# Mutating a minibinder against an NYN domain-containing protein

The target was the NYN domain-containing protein from Anaerolineae bacterium.

Target sequence: MAKSLYIFVDDSNLVGLCRQKNKNLDWIRLRDFIVDSSEGDDLKEMIIYVGMPPMIGSLTEKREGKERYAHWLRSQGFLVVTHNGSPTPPDTFTANVDILMALSCFEISTRNQPDVVVLVTSDGDFAPLPLFLRNYGIKTELAAMESAVGTSLKDSVNQMIDLEPFIDSLDELN

Starting binder sequence: SLREEIREIFEIFRERFGDSGDGGLGLWLLRLYVKRLRRRAEEGDLDDEEVREKLREIREIVEKPGDSREEVLEKLRRLR

Predicted starting complex, target first:
């Protein structure tokens, strides 16, 4: 019987890792890589949590760009959940998606009861979430660069999907 | 003190909604938010008064009579 799969992605955490390695993230190739590596084989949703610049004059171009980015992701079949951020002078913003992602992941997973959940994050603060999901009988996998993940998060999941070979295969930003 | 205010918020939550071993989801999510708040303060994103204001907001959410655990968590999710 097919094993249902949900994938939950912290956009900025993953994009930040790719940028650090001068790589251009390919979302379609990421999806295919995770599905090919996961114990789950029936992808129900891939959900991407995106922090949005606030709607203020100095951040208008950044906001418009992020809106086009989110629109493009949706057009490719991804479910995009946004969280409006707050200004951080001089010309940037802060959007904390951690709480949103944790609550959304737990709520969706306990409601839909997938066989497998994949978390795409390196943030060690997420370590308790896999333990809650496993207590509901949900197998939890972590997709991240193994070198970027602390032991507590790594130990909390049933399996790791190492993203290093995928990220290394990506095209350079320029 | 800031530490005492944080402890009181957690005690109020625990008294109202319980503690389910080491994995109380609500307590963990509250800890995550407070930890992020402290990090913002350490990075200079918030000054001391802004931190206290956000803690008061959290306390009001957690203390509100009649709200369920789920309603409290939803309000916390919407905090900036």
């Amino acid at each position: 019987m097919a094993k249902s799969l949900y994938i939950f992605v912290d956009d900025s955490n993953l994009v930040g890792l790719c940028r650090q390695k001068n790589k251009n993230l390919d979302w379609i190739r990421l999806r295919d890589f995770i599905v090919d590596s996961s114990e789950g084989d029936d992808l129900k949703e891939m959900i991407i949590y995106v922090g949005m610049p606030p709607m203020i004059g100095s951040l208008t171009e950044k906001r418009e760009g992020k809106e086009r980015y989110a629109h493009w992701l949706r057009s490719q079949g991804f479910l995009v959940v946004t969280h409006n951020g707050s200004p951080t002078p001089p010309d940037t913003f802060t959007a904390n998606v951690d709480i949103l992602m944790a609550l959304s992941c737990f709520e969706i997973s306990t409601r839909n009861q997938p066989d497998v959940v994949v978390l795409v994050t390196s943030d060690g603060d997420f370590a308790p979430l896999p333990l809650f999901l496993r207590n509901y009988g949900i197998k939890t996998e972590l997709a991240a660069m193994e070198s970027a993940v602390g032991t507590s998060l790594k130990d909390s999941v049933n399996q790791m999907i190492d993203l290093e070979p995928f990220i290394d295969s990506l095209d350079e930003l320029n | 003190s800031l530490r005492e205010e944080i402890r009181e918020i957690f005690e109020i939550f625990r008294e109202r909604f319980g503690d389910s071993g080491d994995g109380g989801l609500g307590l963990w999510l509250l800890r995550l938010y407070v930890k992020r708040l402290r990090r913002r303060a350490e990075e200079g994103d918030l000054d001391d008064e802004e931190v206290r204001e956000k803690l008061r907001e959290i306390r009001e959410i957690v203390e509100k009579p009649g709200d369920s655990r789920e309603e409290v968590l939803e309000k916390l999710r919407r905090l900036r």

All structures and effects on binding described here came from computation, not from experiment.

## Candidate 1

Mutating binder leucine 29 to tyrosine and arginine 36 to lysine loosened the predicted hold on the target. Both positions lay in helix 2. Neither this candidate nor the starting design could be placed reliably on the target, so contacts offered no explanation. The starting design remained the template, meaning the best design so far.

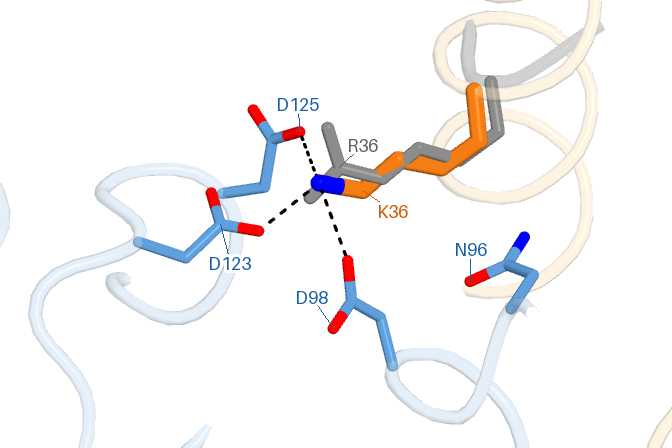
Arginine 36 to lysine near target Asn96, Asp98, Asp123 and Asp125, with the old side chain gray, the new one orange and target residues blue. The close-ups each come from a single predicted structure, whose polar contacts are dashed; the discussion ignores those that don't recur across predictions.

## Candidate 2

Glutamate 74 to histidine and arginine 77 to proline, placed in the template's helix 4, shifted predicted binding favorably. A credible complex emerged: His74 packed against target Leu103 and hydrogen-bonded to target Glu107, while Pro77 rested on target Ile99 and Leu100 and hydrogen-bonded through its backbone to target His83. Removing a negative charge near Glu107 may have helped, although the mutations were not separated here. Both were carried forward.

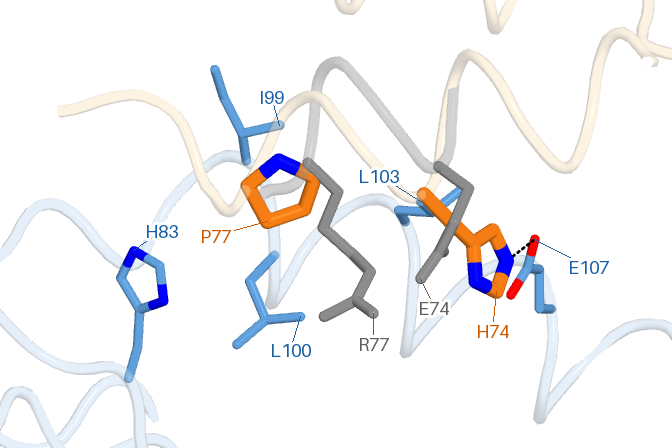
Arginine 77 to proline and glutamate 74 to histidine, with target His83, Ile99, Leu100, Leu103 and Glu107.

## Candidate 3

With tyrosine 33 to alanine, leucine 76 to isoleucine and leucine 79 to tyrosine, the binder's affinity was expected to fall sharply. In the template, Tyr33 of helix 2 had packed against target Ile99, which binder Leu76 only grazed, while Leu79 in the binder's tail had brushed target His83. The candidate had no dependable placement. Alanine may have left Ile99 poorly covered, but no single mutation could be blamed.

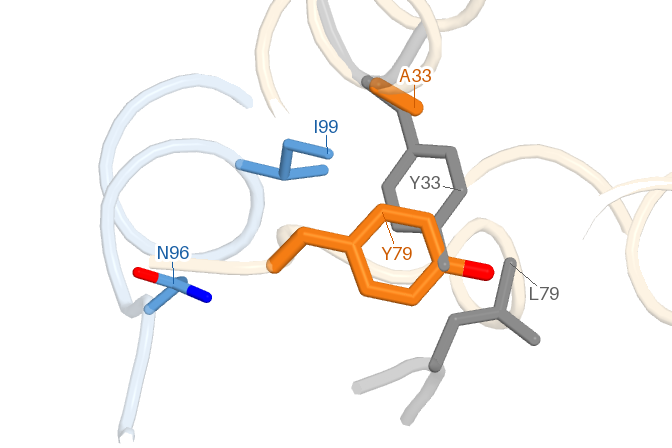
Tyrosine 33 to alanine and leucine 79 to tyrosine, overlaid on the template's pose, with target Asn96 and Ile99.

## Candidate 4

Tyrosine 33 to leucine rendered the binder far more potent in predicted binding. Leu33 kept the contact with target Ile99, and binder loop residue Asp22 gained packing against target Phe106. A compact aliphatic side chain probably fitted against the isoleucine better than the bulky phenol ring had. This candidate became the template.

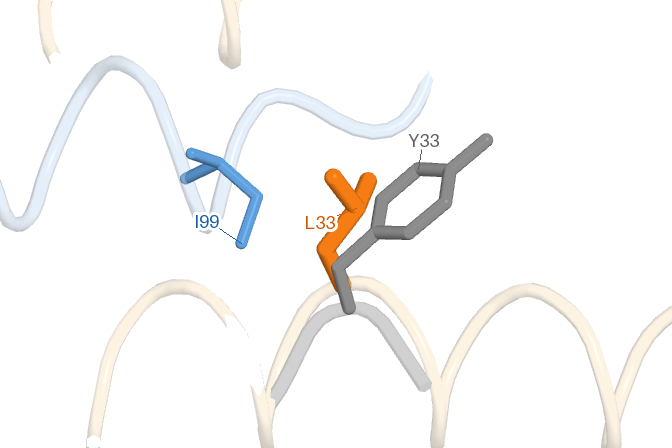
Tyrosine 33 to leucine beside target Ile99.

## Candidate 5

Arginine 40 to leucine, glutamate 70 to aspartate and histidine 74 to glutamate were evaluated together, and the prediction was strongly unfavorable. No reliable complex remained. Binder Arg40 had only skimmed target Ser86 and Thr94, and binder Glu70 had already sat near the like charge of target Glu107. Replacing His74, a hydrogen-bond partner of Glu107, with another acid plausibly added repulsion, though this was not tested alone. The template was unchanged.

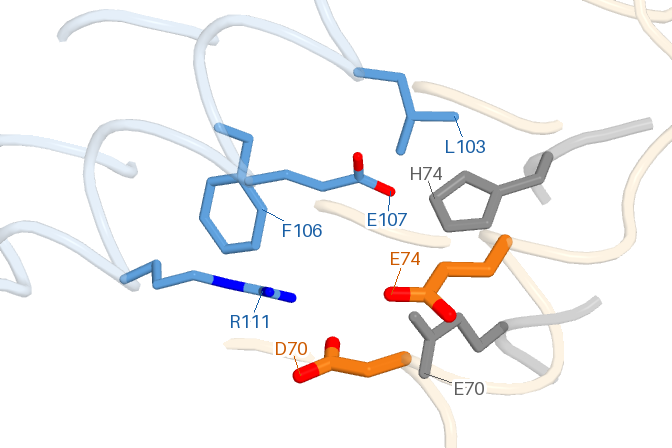
Histidine 74 to glutamate and glutamate 70 to aspartate, with target Leu103, Phe106, Glu107 and Arg111.

## Candidate 6

Changing leucine 29 to serine, arginine 39 to lysine and arginine 78 to tyrosine made the modelled hold much looser. On helix 2, Leu29 had leaned on target Leu103 and Arg39 had formed a salt bridge with target Asp125; binder Arg78 had scarcely reached target His83. The binding mode became uncertain. Serine offered little hydrophobic surface and lysine a shorter reach, so either could have contributed. None of these mutations was kept.

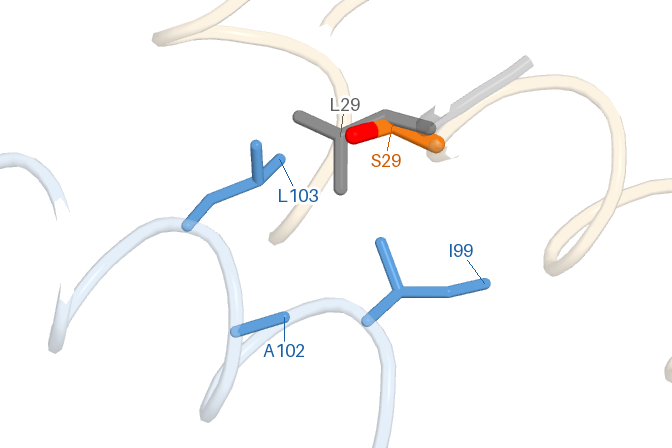
Leucine 29 to serine, with target Ile99, Ala102 and Leu103.

## Candidate 7

Introduced into the template, leucine 25 to methionine and leucine 76 to histidine shifted computed binding very unfavorably. Leu25 in helix 2 had lain against target Phe106 and Phe132, whereas Leu76 in helix 4 had hardly met target Ile99. The candidate could not be positioned with confidence and was dropped. Flexible methionine may have packed less well, or polar histidine may have disturbed the binder's own fold.

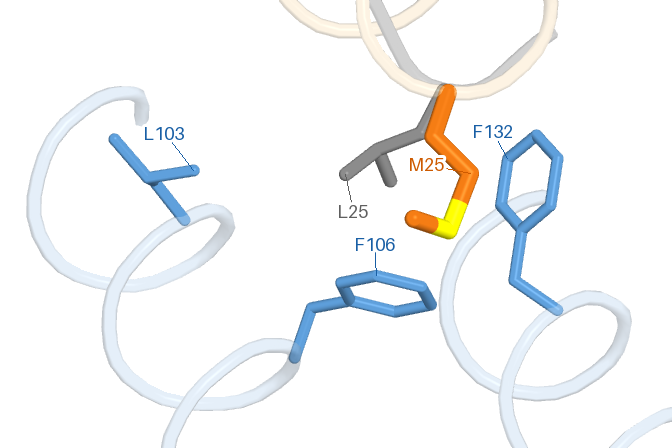
Leucine 25 to methionine, overlaid on the template's pose, with target Leu103, Phe106 and Phe132.

## Candidate 8

When the binder carried leucine 32 to methionine, its predicted affinity fell. Leu32 in helix 2 had packed against target Asp98, Ile99 and Asp125. Met32 retained these neighbors and also reached target Phe126, so the contacts did not account for the decline. The template kept leucine.

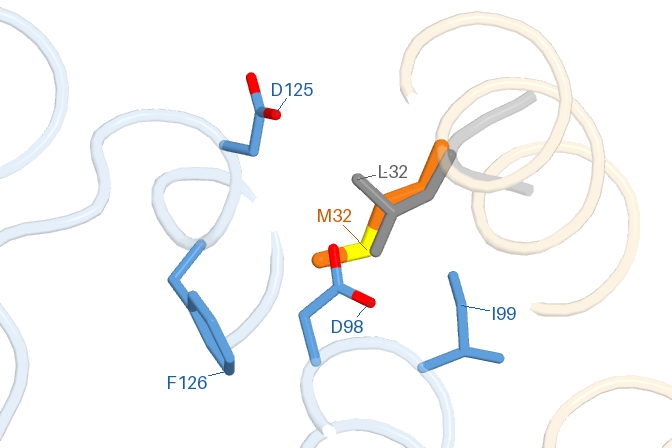
Leucine 32 to methionine, with target Asp98, Ile99, Asp125 and Phe126.

## Candidate 9

Arginine 80 to asparagine made the binder more potent in modelled binding. At the binder's C-terminus, Arg80 had hydrogen-bonded through its backbone to target Ser86. Asn80 hydrogen-bonded to target His83 and Ser86 and to the backbone of target Asn84 and Asn96, and it packed against target Thr94. A short amide, able both to donate and to accept hydrogen bonds, appeared well suited to this polar site. The mutation joined the template.

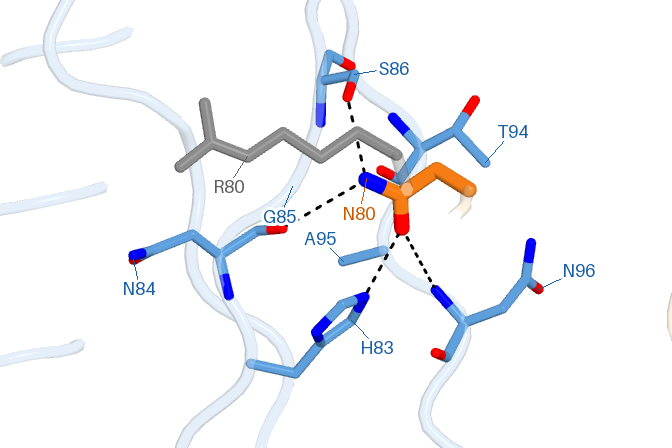
Arginine 80 to asparagine, with target His83, Asn84, Ser86, Thr94 and Asn96.

## Candidate 10

Aspartate 22 to proline was assessed, and its computed effect on binding was strongly unfavorable. This loop position traded a hydrogen bond to target Tyr136 for simple packing. Despite some new contacts near the binder's C-terminus, binder Lys35 lost its packing and Arg39 its salt bridge with target Asp125, and binder His74 stopped packing against target Leu103. Rigid proline may have reshaped the loop and tilted the binder. Asp22 stayed.

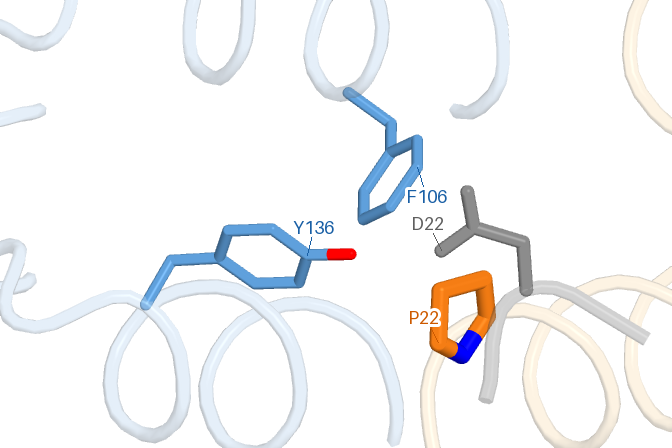
Aspartate 22 to proline, with target Phe106 and Tyr136.

## Candidate 11

Mutating glycine 21 to methionine, leucine 25 to phenylalanine and lysine 35 to asparagine tightened the predicted hold. Phe25 kept target Phe106 and Phe132 as partners and added target Leu103, against which binder Leu73 no longer packed. Neither Met21 nor Asn35 touched the target consistently, although Gly21 had grazed Phe132 and Lys35 had formed a salt bridge with target Asp125. An aromatic ring on this hydrophobic patch was a plausible source of the gain, but it was not isolated. All three mutations were carried forward.

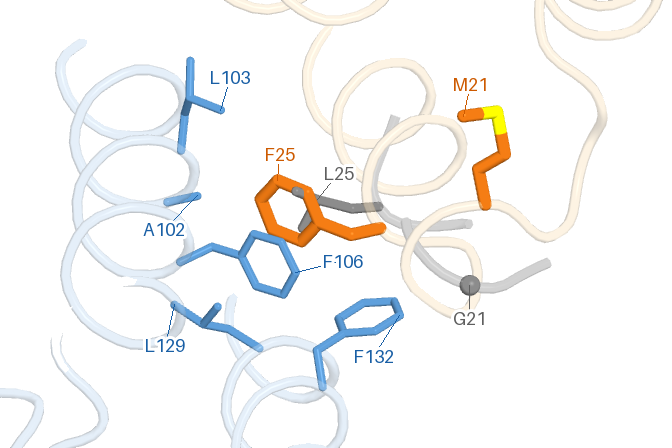
Leucine 25 to phenylalanine and glycine 21 to methionine, with target Ala102, Leu103, Phe106, Leu129 and Phe132.

## Candidate 12

Glycine 23 to aspartate, placed in the template, left predicted binding about where it was. Gly23 had made only glancing contact with target Phe132, and Asp23 added an equally faint touch on target Asn135. This loop position seemed too peripheral for the new side chain to matter, and glycine was retained.

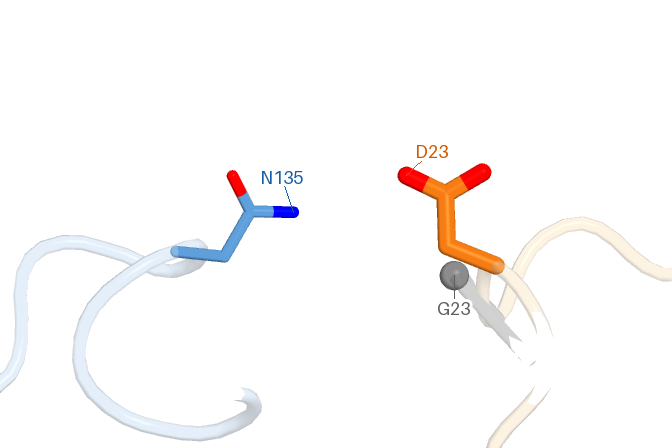
Glycine 23 to aspartate beside target Asn135.

## Candidate 13

With arginine 40 to tyrosine, leucine 73 to serine and proline 77 to tryptophan, affinity was expected to drop steeply. Binder Arg40 and Leu73 had only brushed target Thr94 and Leu103, respectively, but Pro77 had nestled against target Ile99, Leu100 and Leu103. No trustworthy complex was obtained. Tryptophan may have been too large for that space, although the other mutations could have contributed. The template stood.

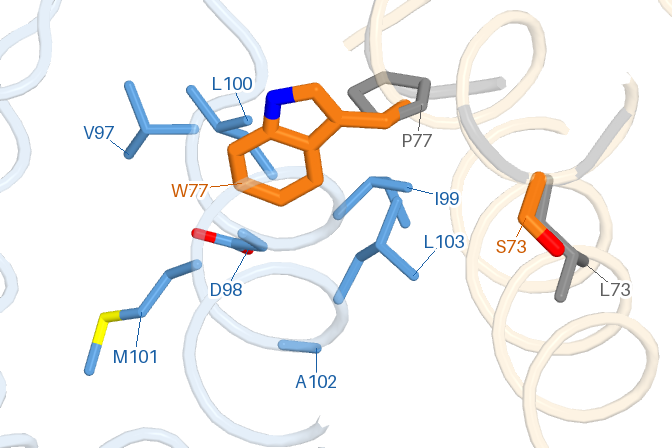
Proline 77 to tryptophan and leucine 73 to serine, overlaid on the template's pose, with target Val97 through Leu103.

## Candidate 14

Proline 77 to glutamine rendered the binder less potent in predicted binding. Gln77 still packed against target Ile99, Leu100 and Leu103 and hydrogen-bonded to target His83. However, binder Asn80 lost its hydrogen bonds to target His83, Asn84 and Ser86 and came to rest against Ile99. Proline's constrained backbone probably helped steer the tail into the polar site, and it was kept.

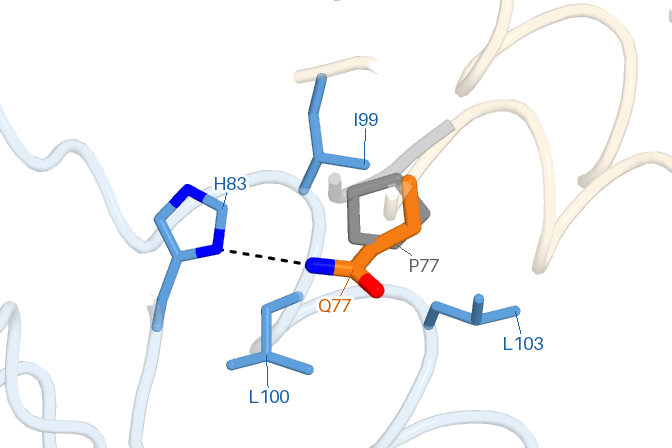
Proline 77 to glutamine, with target His83, Ile99, Leu100 and Leu103.

## Candidate 15

Phenylalanine 25 to valine, leucine 79 to histidine and asparagine 80 to alanine were evaluated jointly, and the predicted effect was very unfavorable. Val25 still met target Phe106 and Phe132 but fell short of Leu103. His79 lost leucine's light touch on target Asn96, and Ala80 merely packed against target Ile99, without asparagine's hydrogen bonds. Both the hydrophobic and the polar anchor appeared to suffer, in unknown proportion. The candidate was discarded.

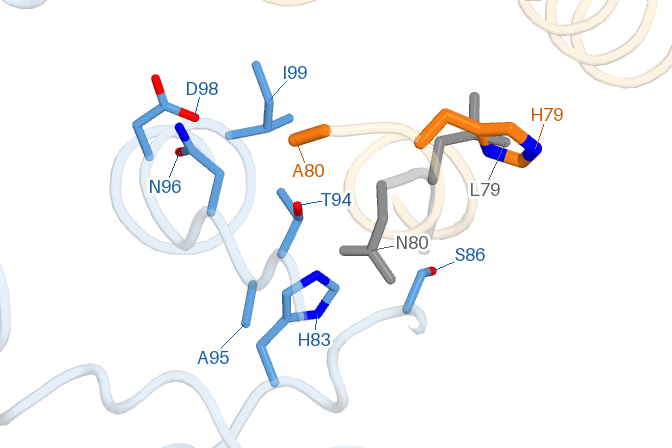
Asparagine 80 to alanine and leucine 79 to histidine, with target His83, Ser86, Thr94, Asn96 and Ile99.

## Candidate 16

Reverting proline 77 to arginine loosened the computed hold. Arg77 preserved the hydrophobic packing but not the backbone hydrogen bond to target His83, and binder Asn80 again lost its bonds to target His83, Asn84 and Ser86. New contacts, including a salt bridge from binder Arg36 to target Asp123 and a hydrogen bond from binder Asp22 to target Tyr136, did not compensate. This again suggested that Pro77, which remained in the template, positioned the tail.

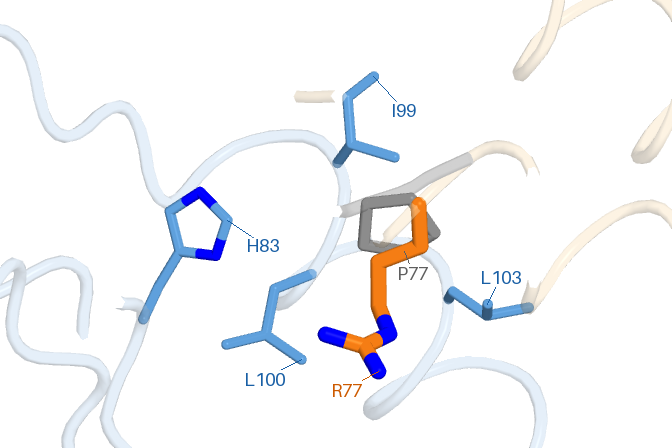
Proline 77 to arginine, with target His83, Ile99, Leu100 and Leu103.

## Candidate 17

Asparagine 80 to aspartate, introduced into the template, shifted predicted binding sharply for the worse. Asp80 still hydrogen-bonded to target His83, Ser86 and the Asn96 backbone, but no longer to the Asn84 backbone. Binder Pro77 also lost its packing against target Ile99 and Leu100, and gains at binder Met21, Leu73 and Arg78 did not make up the difference. The site probably needed the amide's hydrogen-bond donor, or tolerated extra negative charge poorly. Asn80 was retained.

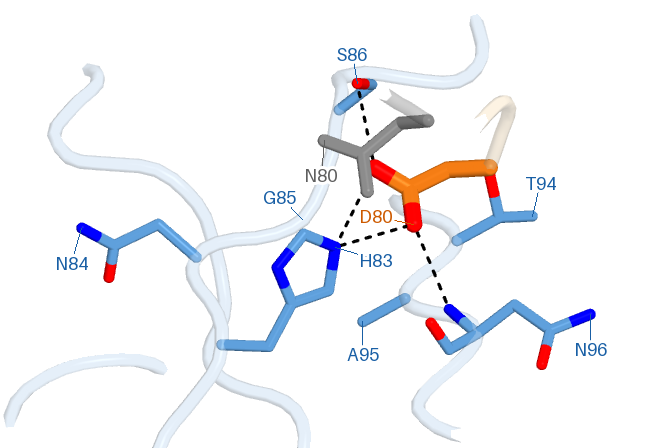
Asparagine 80 to aspartate, with target His83, Asn84, Ser86, Thr94 and Asn96.

## The final design and what the predictions favored

Candidate 11 was the best design, with a confidently modelled interface and far better predicted binding than the start. Its accumulated mutations gave it Met21, Phe25, Leu33, Asn35, His74, Pro77 and Asn80.

Final binder sequence: SLREEIREIFEIFRERFGDSMDGGFGLWLLRLLVNRLRRRAEEGDLDDEEVREKLREIREIVEKPGDSREEVLHKLPRLN

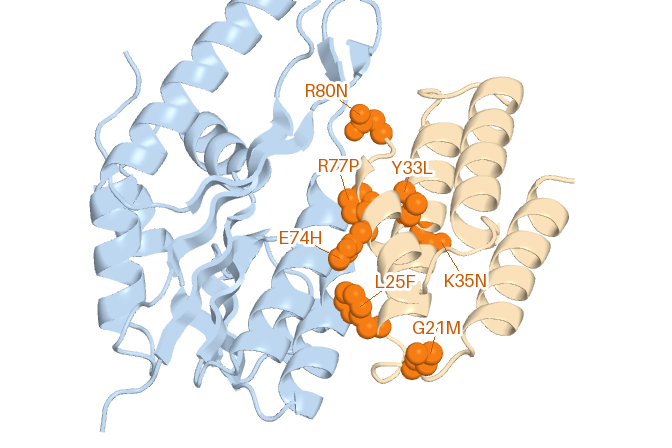
The final complex, with the target pale blue, the binder pale orange and side chains that differ from the start as orange spheres.

The predictions favored hydrophobic cover for target Ile99, Leu103, Phe106 and Phe132, supplied by Phe25, Trp28, Leu29, Leu32 and Leu33 on the binder's helix 2. Leucine did better than tyrosine at position 33 and methionine at 32; Trp28 was never varied. Beside this patch, binder Arg36 and Arg39 paired their positive charges with target Asp98 and Asp125, and binder His74 offered target Glu107 a hydrogen bond.

Near the binder's C-terminus, the predictions favored proline at 77, seated on target Ile99, Leu100 and Leu103, and a short neutral amide at 80, bonded to target His83, Asn84, Ser86 and Asn96. They disfavored proline at binder position 22, long polar side chains at 77, and arginine or aspartate at 80. Less certainly, because the evidence came from combined mutations, they also argued against an acid at 74 and smaller side chains at 25, 29 and 33.